# Reading a nanobody's interface with Leptospira TolC

## The starting design

The starting design is a 112-residue nanobody (VHH) modelled against the outer membrane protein TolC from Leptospira ryugenii, possibly just one domain of it. All structures and binding effects here are computed, and none has been tested experimentally.

Target sequence: MKIDEALQIMQSSLDSLKESEVIKVSIKVTPELVLLGKGSPFDSLGFVTLMTEMEDRMSRLTGQDIFFNIMEVSNFNIDNPFLSAQAFGEYMISLV

Starting nanobody: EVQLVESGGGLVQAGGSLRLSCVASGIEIKYSILAWYRQPPGNERDWVATIWRGNLKYADSVKGRFTVSRDNAKNTLYLQMNSLEPEDTATYYCWDLFDQIWGQGTLVTVSS

Computed backbone of the complex, before any changes:
């Protein structure tokens, strides 16, 4: 899986969240989009739902049971948590 | 309005046990990233543990002695502290990552 594919899974998941009204605005995925931390557009329900949607899509695409653990993302600092779409996409790639 | 209220602190002898509670309102802890931090007297806040969904992570200094759990029906996060040592003396805080909200803290004093 390449980074563009990971970001597209993220975009498709966000589009689904907008359609179901879990999030209130359409969000475009860029590498700089903040998923968690200062500048994030998500509340906790939105973030967890996004993670679940991406897990489901990745599991269907790969035939594996995918479960994310954000505390295992490279350079994730629990004392100053921050997670960009680029960093999470790289983490998604590492799982397959 | 998001609020976190810690309780259960007190004086305990070394080797003893204590359970801290953090009651949340304005959020559902089931969906939250919640952490315990502690601030020893005269020092900075140190990370203790984090829970997210079913994932738990602990600081090396507390592994095997401390356990995080939650009760979603009571919207409450717990910290079970066993085999307490004097260096565990601190004010303990719960923290909500998404809202960046701290509780007021509860003091734990472990005597030798």
């Amino acid at each position: 899986m390449k980074i563009d594919e990971a970001l597209q899974i993220m975009q498709s998941s966000l589009d689904s969240l907008k359609e179901s009204e879990v999030i209130k605005v359409s969000i475009k995925v860029t590498p700089e989009l903040v998923l968690l931390g200062k500048g994030s557009p998500f509340d906790s329900l939105g973030f967890v739902t996004l993670m679940t949607e991406m897990e489901d899509r990745m599991s269907r695409l790969t035939g594996q049971d995918i479960f994310f653990n954000i505390m295992e993302v490279s350079n994730f600092n629990i004392d100053n948590p921050f997670l960009s779409a680029q960093a999470f996409g790289e983490y998604m790639i590492s799982l397959v | 309005e998001v609020q976190l209220v810690e309780s259960g602190g007190g004086l305990v002898q070394a080797g003893g046990s204590l359970r801290l509670s953090c009651v949340a309102s304005g959020i559902e802890i089931k969906y939250s990233i919640l952490a315990w931090y502690r601030q020893p007297p005269g020092n900075e806040r140190d990370w203790v543990a984090t829970i997210w969904r079913g994932n738990l992570k602990y600081a090396d200094s507390v592994k095997g002695r401390f356990t995080v759990s939650r009760d979603n029906a009571k919207n409450t996060l717990y910290l079970q502290m066993n085999s307490l040592e004097p260096e565990d003396t601190a004010t303990y805080y719960c923290w909500d990552l998404f809202d960046q909200i701290w509780g007021q803290g509860t003091l734990v004093t472990v005597s030798s």

Numbering runs sequentially along each chain, without an antibody numbering scheme. The binder's Tyr31 (CDR1), Trp52 and Arg53 (CDR2) and Phe98 (CDR3) meet a target helix running from Ser44 to Glu55. Its Ile33, Thr50, Asn55 and Lys57 lie along the target's Phe68 to Met71. Framework residues Tyr37 and Trp47, with CDR3's Trp95 and Leu97, face the target loop holding Ile78, Asp79 and Pro81.

Each mutant is compared with its parent, the best design up to that point.

## CDR2 and the target surface from Phe47 to Met71

Does Thr50Tyr help or hurt binding? Neither, by prediction, so the parent stays. At the start of CDR2, threonine rests against the target's Met71 and Ile78. Tyrosine keeps both and also reaches Ile70. There seems to be room for a ring, but the extra contact brings no clear benefit.

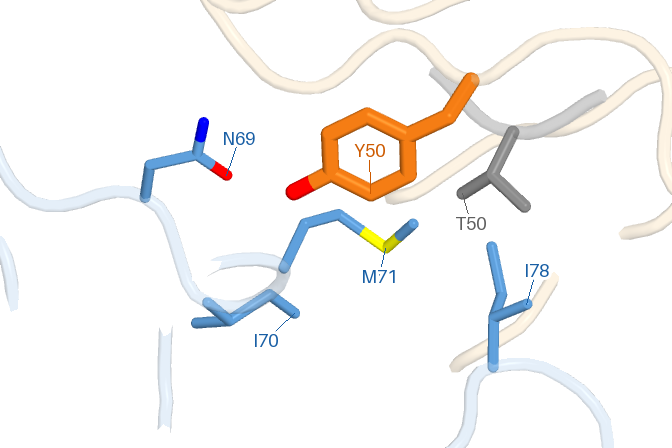
Thr50Tyr near the target's Ile70, Met71 and Ile78, with the old side chain gray, the new one orange and target residues blue. In every panel, a dashed line is a polar contact in that particular model; the text follows the consensus of the predictions, so the two can differ.

What does Gly54Arg do to the interaction? It is predicted to tighten it, and this mutant becomes the parent. Glycine has no side chain and makes no lasting target contact, whereas arginine reaches the target's Phe67. Its long chain and flat, charged tip suit an aromatic neighbour, which may explain the gain.

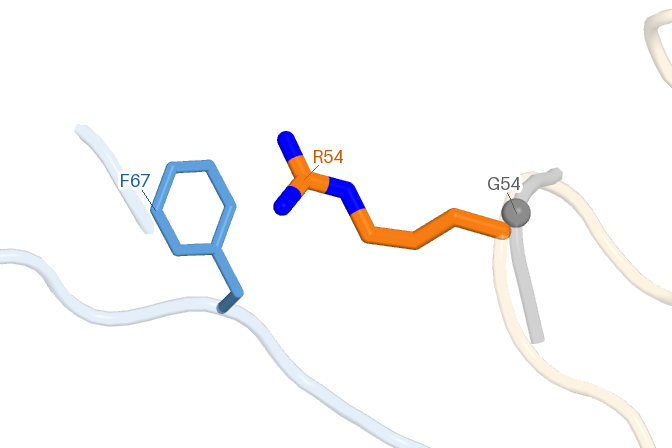
Gly54Arg beside the target's Phe67.

Does Lys57Pro make the binder stick better? No, predicted binding is far worse, and lysine stays. Lysine lies against the target's Met71, while the proline mutant cannot be placed on the target with confidence. Proline restricts the backbone and lacks an amide hydrogen, so it may distort the strand leaving CDR2.

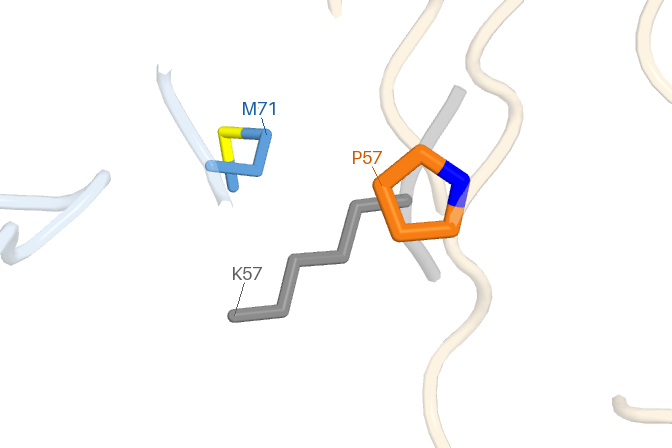
Lys57Pro with the target's Met71.

Is Trp52Leu likely to improve, impair or maintain binding? It likely impairs it in the model, and is dropped. Tryptophan spans the target's Phe47, Val48, Met51 and Ile70, but leucine touches only Ile70. The binder's Tyr31 also slips off the target's Ser44 and Val48. Leucine is hydrophobic but probably too small to bridge this patch.

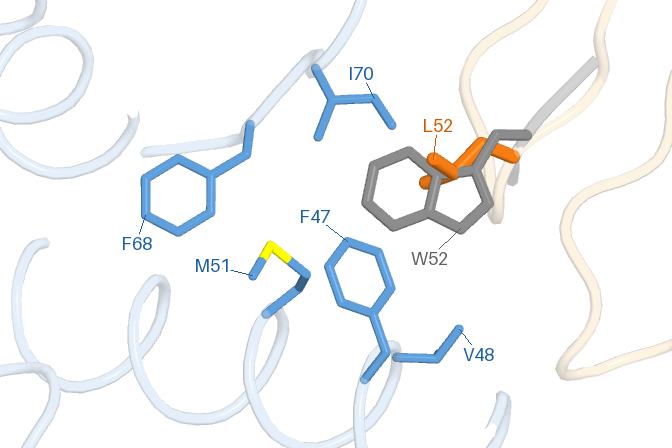
Trp52Leu among the target's Phe47, Val48, Met51 and Ile70.

Does Arg53Trp favour or disfavour binding? It strongly disfavours predicted binding, so arginine remains. Arginine forms a salt bridge with the target's Glu55, whereas tryptophan only grazes Val48 and Thr52. The binder's Tyr31 and Ile33 lose contacts too. A bulky neutral ring seems a poor replacement for the charge pair.

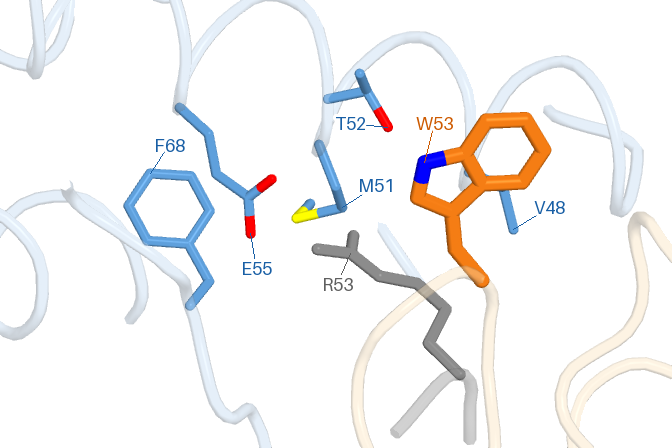
Arg53Trp near the target's Val48, Thr52 and Glu55.

Does Asn55Leu hurt or help? Neither, as modelled, and the parent is unchanged. Asparagine sits against the target's Asn69, and leucine adds Phe67 and Met71. Elsewhere, the binder's Ile33 and Trp95 lose touch with the target's Ile70 and Ile78, respectively, perhaps offsetting that gain. The polar amide appears dispensable.

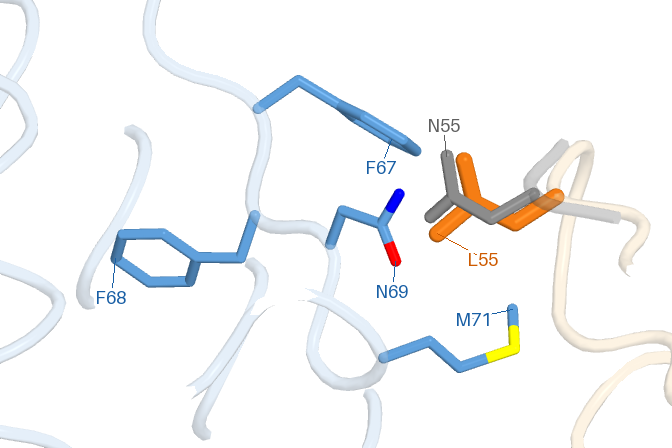
Asn55Leu beside the target's Phe67, Asn69 and Met71.

How does Leu56Ser affect the interaction? The prediction is a tighter one, and Ser56 joins Arg54 in the parent. Both leucine and serine merely brush the target's Met71, so the contacts do not explain the gain. A polar residue might simply be more comfortable at the edge of the interface.

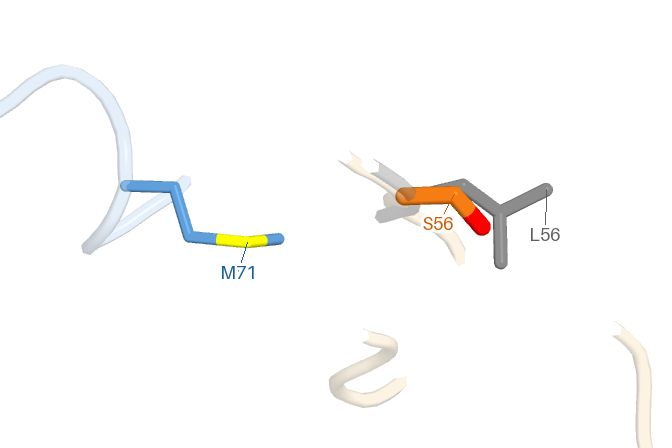
Leu56Ser near the target's Met71.

Does Trp52Leu make the binder stick better now that the parent carries Ser56? No, computed binding is far worse, and tryptophan stays. Of tryptophan's target partners, leucine now keeps only Val48, losing Phe47, Met51 and Ile70. Its partner differs from before, but again it seems unable to span the patch.

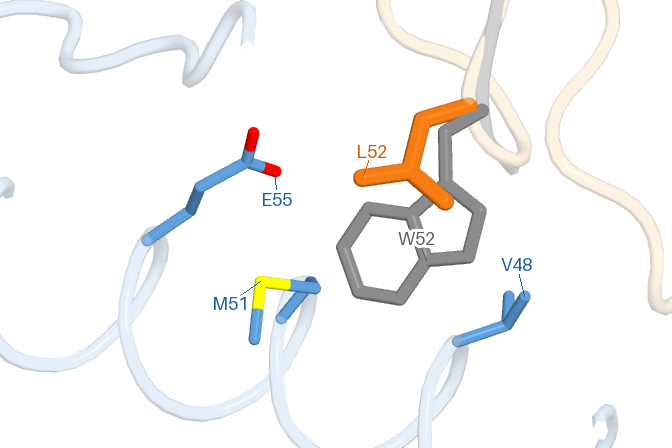
Trp52Leu near the target's Val48, Met51 and Glu55, with the old binder laid onto the new pose.

Would Trp52Tyr improve, impair or maintain binding? It is expected to impair it severely, and is set aside. Tyrosine retains the target's Ile70 but loses Phe47, Val48 and Met51. The binder's Arg53 also loses a hydrogen bond that it makes in this parent to the backbone of the target's Phe68. Tyrosine's hydroxyl may be unwelcome in such nonpolar surroundings.

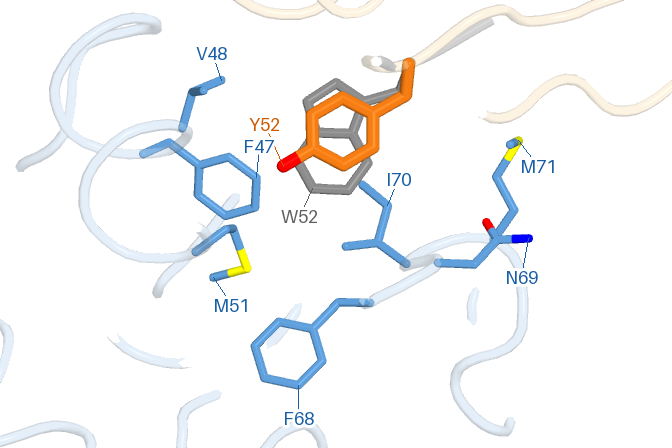
Trp52Tyr among the target's Phe47, Val48, Met51 and Ile70.

Is binding favoured or disfavoured by Trp52Val? The model disfavours it, so the parent stands. Valine touches the target's Ile70 and Met71 but none of tryptophan's partners on the Phe47 helix. Like leucine, it probably lacks the reach to join both sides of the patch.

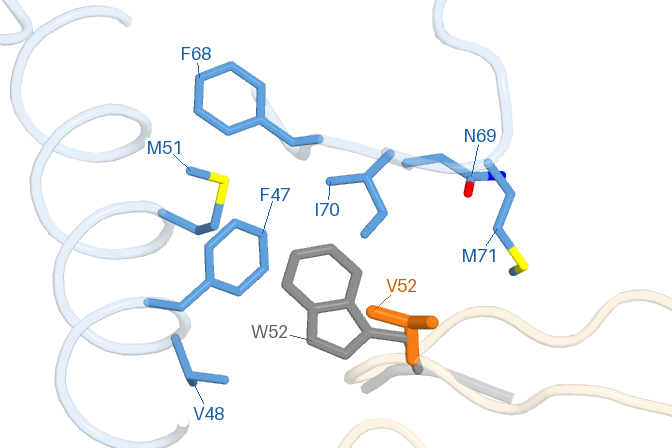
Trp52Val near the target's Phe47, Met51, Ile70 and Met71.

Does Ser56Gln help or hurt? Neither, according to the prediction, and serine is kept. Glutamine only skims the target's Met71, as serine does. Both polar residues do about equally well, suggesting that polarity matters more than length here.

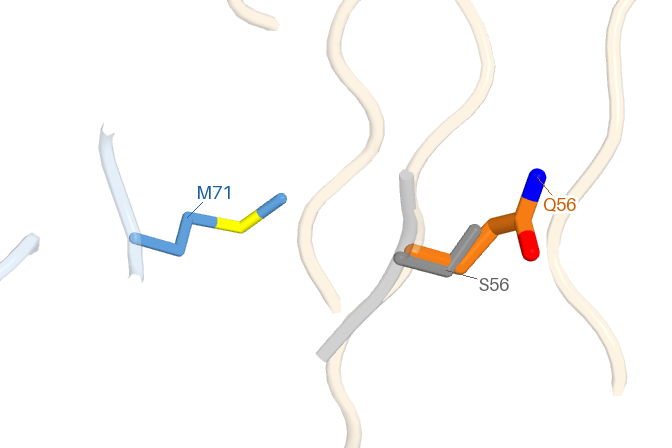
Ser56Gln near the target's Met71.

What does Trp52Phe do to the interaction? Nothing notable: the modelled interaction holds, and the parent keeps tryptophan. Phenylalanine loses the target's Met51 but still bridges Phe47, Val48 and Ile70. It differs from tyrosine only in lacking the hydroxyl, which supports the idea that this site suits a large, hydrophobic ring.

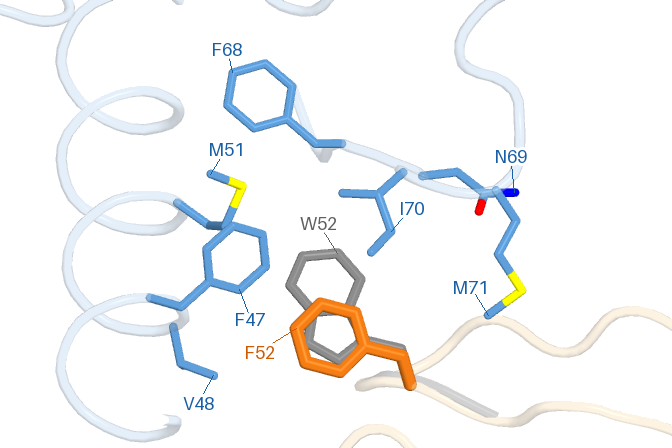
Trp52Phe among the target's Phe47, Val48, Met51 and Ile70.

Will the binder stick better with Arg53Asp? No, it is predicted to bind far worse, and the substitution is discarded. Arginine pairs with the target's Glu55 and hydrogen-bonds to the Phe68 backbone. Aspartate does neither and puts a negative charge close to Glu55, probably turning attraction into repulsion.

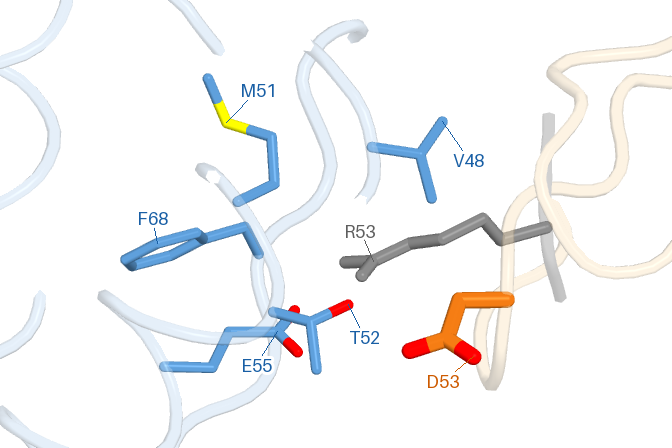
Arg53Asp near the target's Glu55 and Phe68.

Should Asn55Asp improve, impair or maintain binding? It likely impairs modelled binding, so asparagine remains. Both side chains sit against the target's Asn69, leaving no contact change to explain the loss. Since neutral leucine is tolerated, the cost may come from partly burying a negative charge.

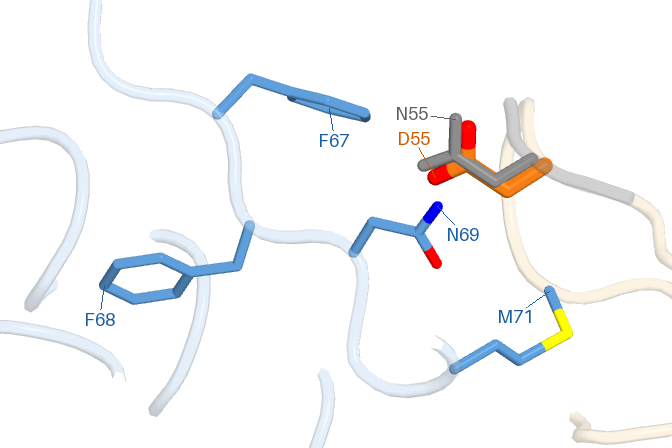
Asn55Asp beside the target's Phe67, Asn69 and Met71.

## CDR1, CDR2 and the target's helix and flanking loops

Does Ile33Tyr favour or disfavour binding? It favours predicted binding, and the new parent carries Ile33Tyr + Gly54Arg + Leu56Ser. In CDR1, isoleucine contacts the target's Leu36 and Ile70. Tyrosine gives up Leu36, keeps Ile70 and extends to Phe76 and Pro81. Aromatic rings fit well against phenylalanine and proline, so better filling of this space plausibly explains the gain.

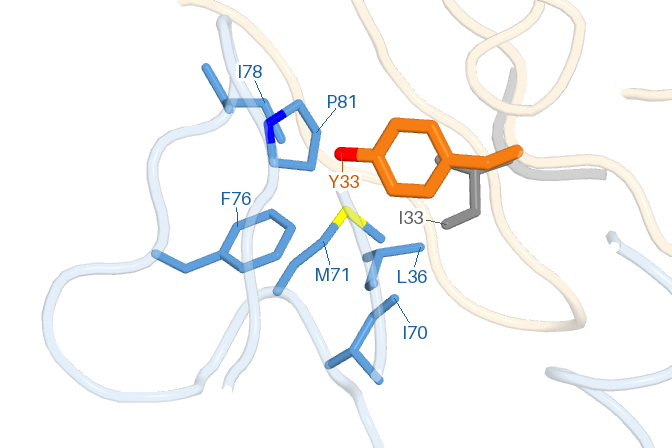
Ile33Tyr among the target's Leu36, Ile70, Phe76 and Pro81.

Does Arg53Leu hurt or help? It hurts badly in the prediction, and arginine is retained. In this parent, arginine leans on the target's Val48, hydrogen-bonds to Thr52 and pairs with Glu55. With leucine, no reliable binding arrangement emerges. Like tryptophan and aspartate, it lacks the positive charge this position seems to need.

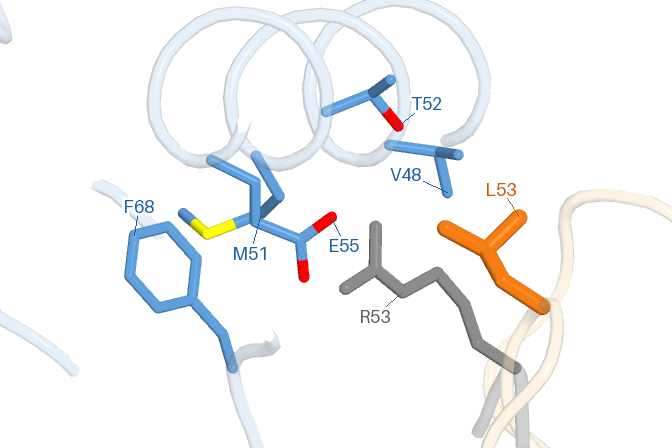
Arg53Leu near the target's Val48, Thr52 and Glu55.

What happens to the interaction with Tyr31Arg? It loosens in the model, so tyrosine stays. Tyrosine covers the target's Ser44, Leu45 and Val48. Arginine misses Val48, and the binder's Arg53 loses its hydrogen bond to the target's Thr52. New contacts with the target's Ile78 elsewhere do not compensate. A ring probably suits this uncharged helix face better than a flexible, charged chain.

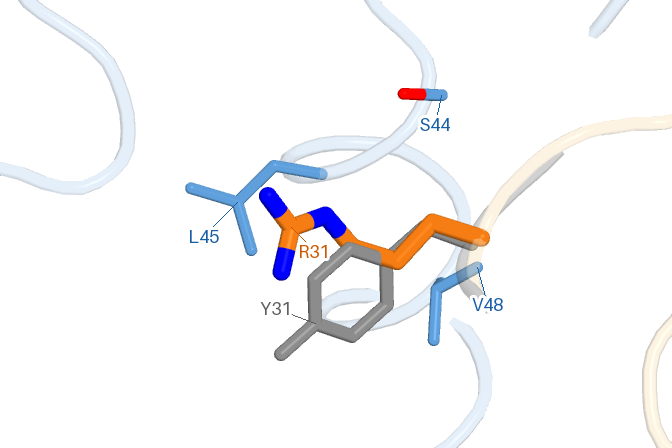
Tyr31Arg against the target's Ser44, Leu45 and Val48.

Does Ser32Pro make the binder stick better? No, computed binding is far worse, and serine remains. Serine only grazes the target's Ser44, and proline makes no lasting contact. The wider changes look more telling: the binder's Tyr31 leaves the target's Ser44, and its Arg53 leaves the target's Val48 and Thr52. Proline may reshape CDR1 and displace nearby side chains.

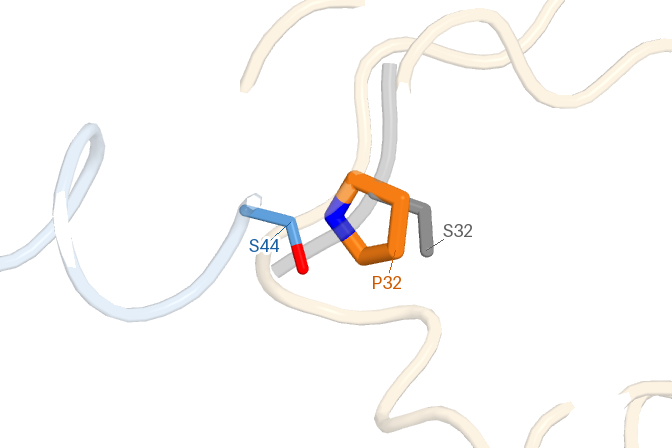
Ser32Pro near the target's Ser44.

## CDR3 and the start of the target helix

Is Phe98Thr likely to improve, impair or maintain binding? A large impairment is predicted, and the parent is kept. Phenylalanine nestles among the target's Leu36, Asp43, Ser44 and Phe47. Threonine still touches Asp43 and forms a hydrogen bond to Ser44, but loses Leu36 and Phe47. That bond apparently cannot repay the lost hydrophobic burial.

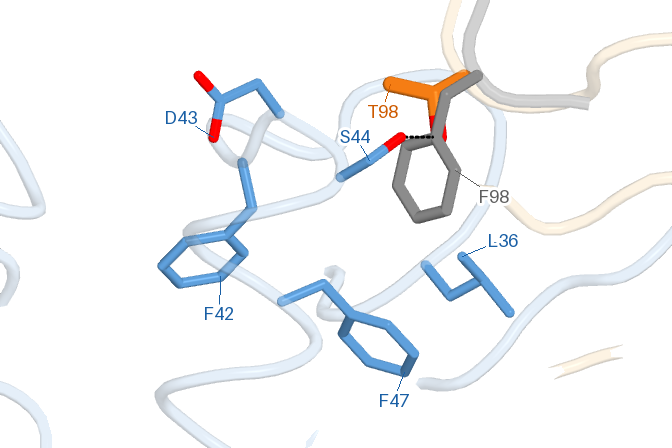
Phe98Thr among the target's Leu36, Asp43, Ser44 and Phe47.

## The whole interface

The best design overall is Ile33Tyr + Gly54Arg + Leu56Ser. It is predicted to bind far better than the starting nanobody, and its interface is modelled with confidence.

Final nanobody: EVQLVESGGGLVQAGGSLRLSCVASGIEIKYSYLAWYRQPPGNERDWVATIWRRNSKYADSVKGRFTVSRDNAKNTLYLQMNSLEPEDTATYYCWDLFDQIWGQGTLVTVSS

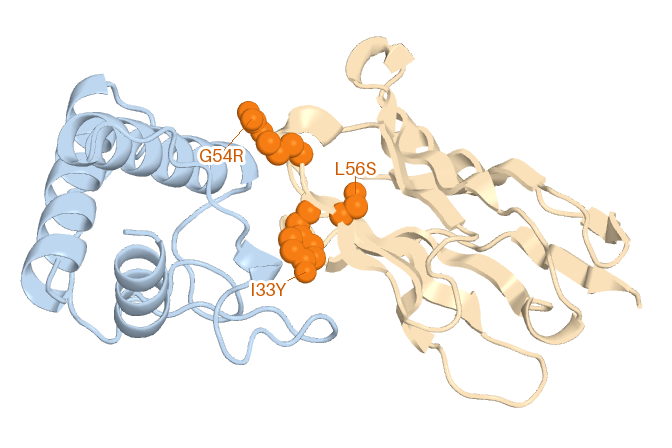
The whole final complex, with the target pale blue, the binder pale orange and side chains that differ from the start shown as orange spheres.

The predictions favour aromatic side chains over this target's hydrophobic surface. Binder position 52 does best with tryptophan or phenylalanine, bridging the target's Phe47, Val48 and Ile70. Phe98 covers the target's Leu36 and Phe47, Tyr31 lies along its Ser44, Leu45 and Val48, and Tyr33 reaches its Ile70, Phe76 and Pro81. Beside these rings, the models strongly favour keeping the binder's Arg53 paired with the target's Glu55.

The edges allow more freedom. Binder position 50 accepts threonine or tyrosine, 55 accepts asparagine or leucine, and 56 prefers a polar residue. Arginine is favoured over glycine at 54, although its contact with the target's Phe67 is not a steady feature of the final model. The binder's Tyr37, Trp47 and Leu97 also contact the target, but no mutant tests their importance.

The predictions argue against leucine, valine or tyrosine at binder position 52, losing the positive charge at 53, aspartate at 55, arginine at 31 and a small polar residue at 98. They also disfavour proline at 32 or 57, where backbone shape may matter more than direct contact.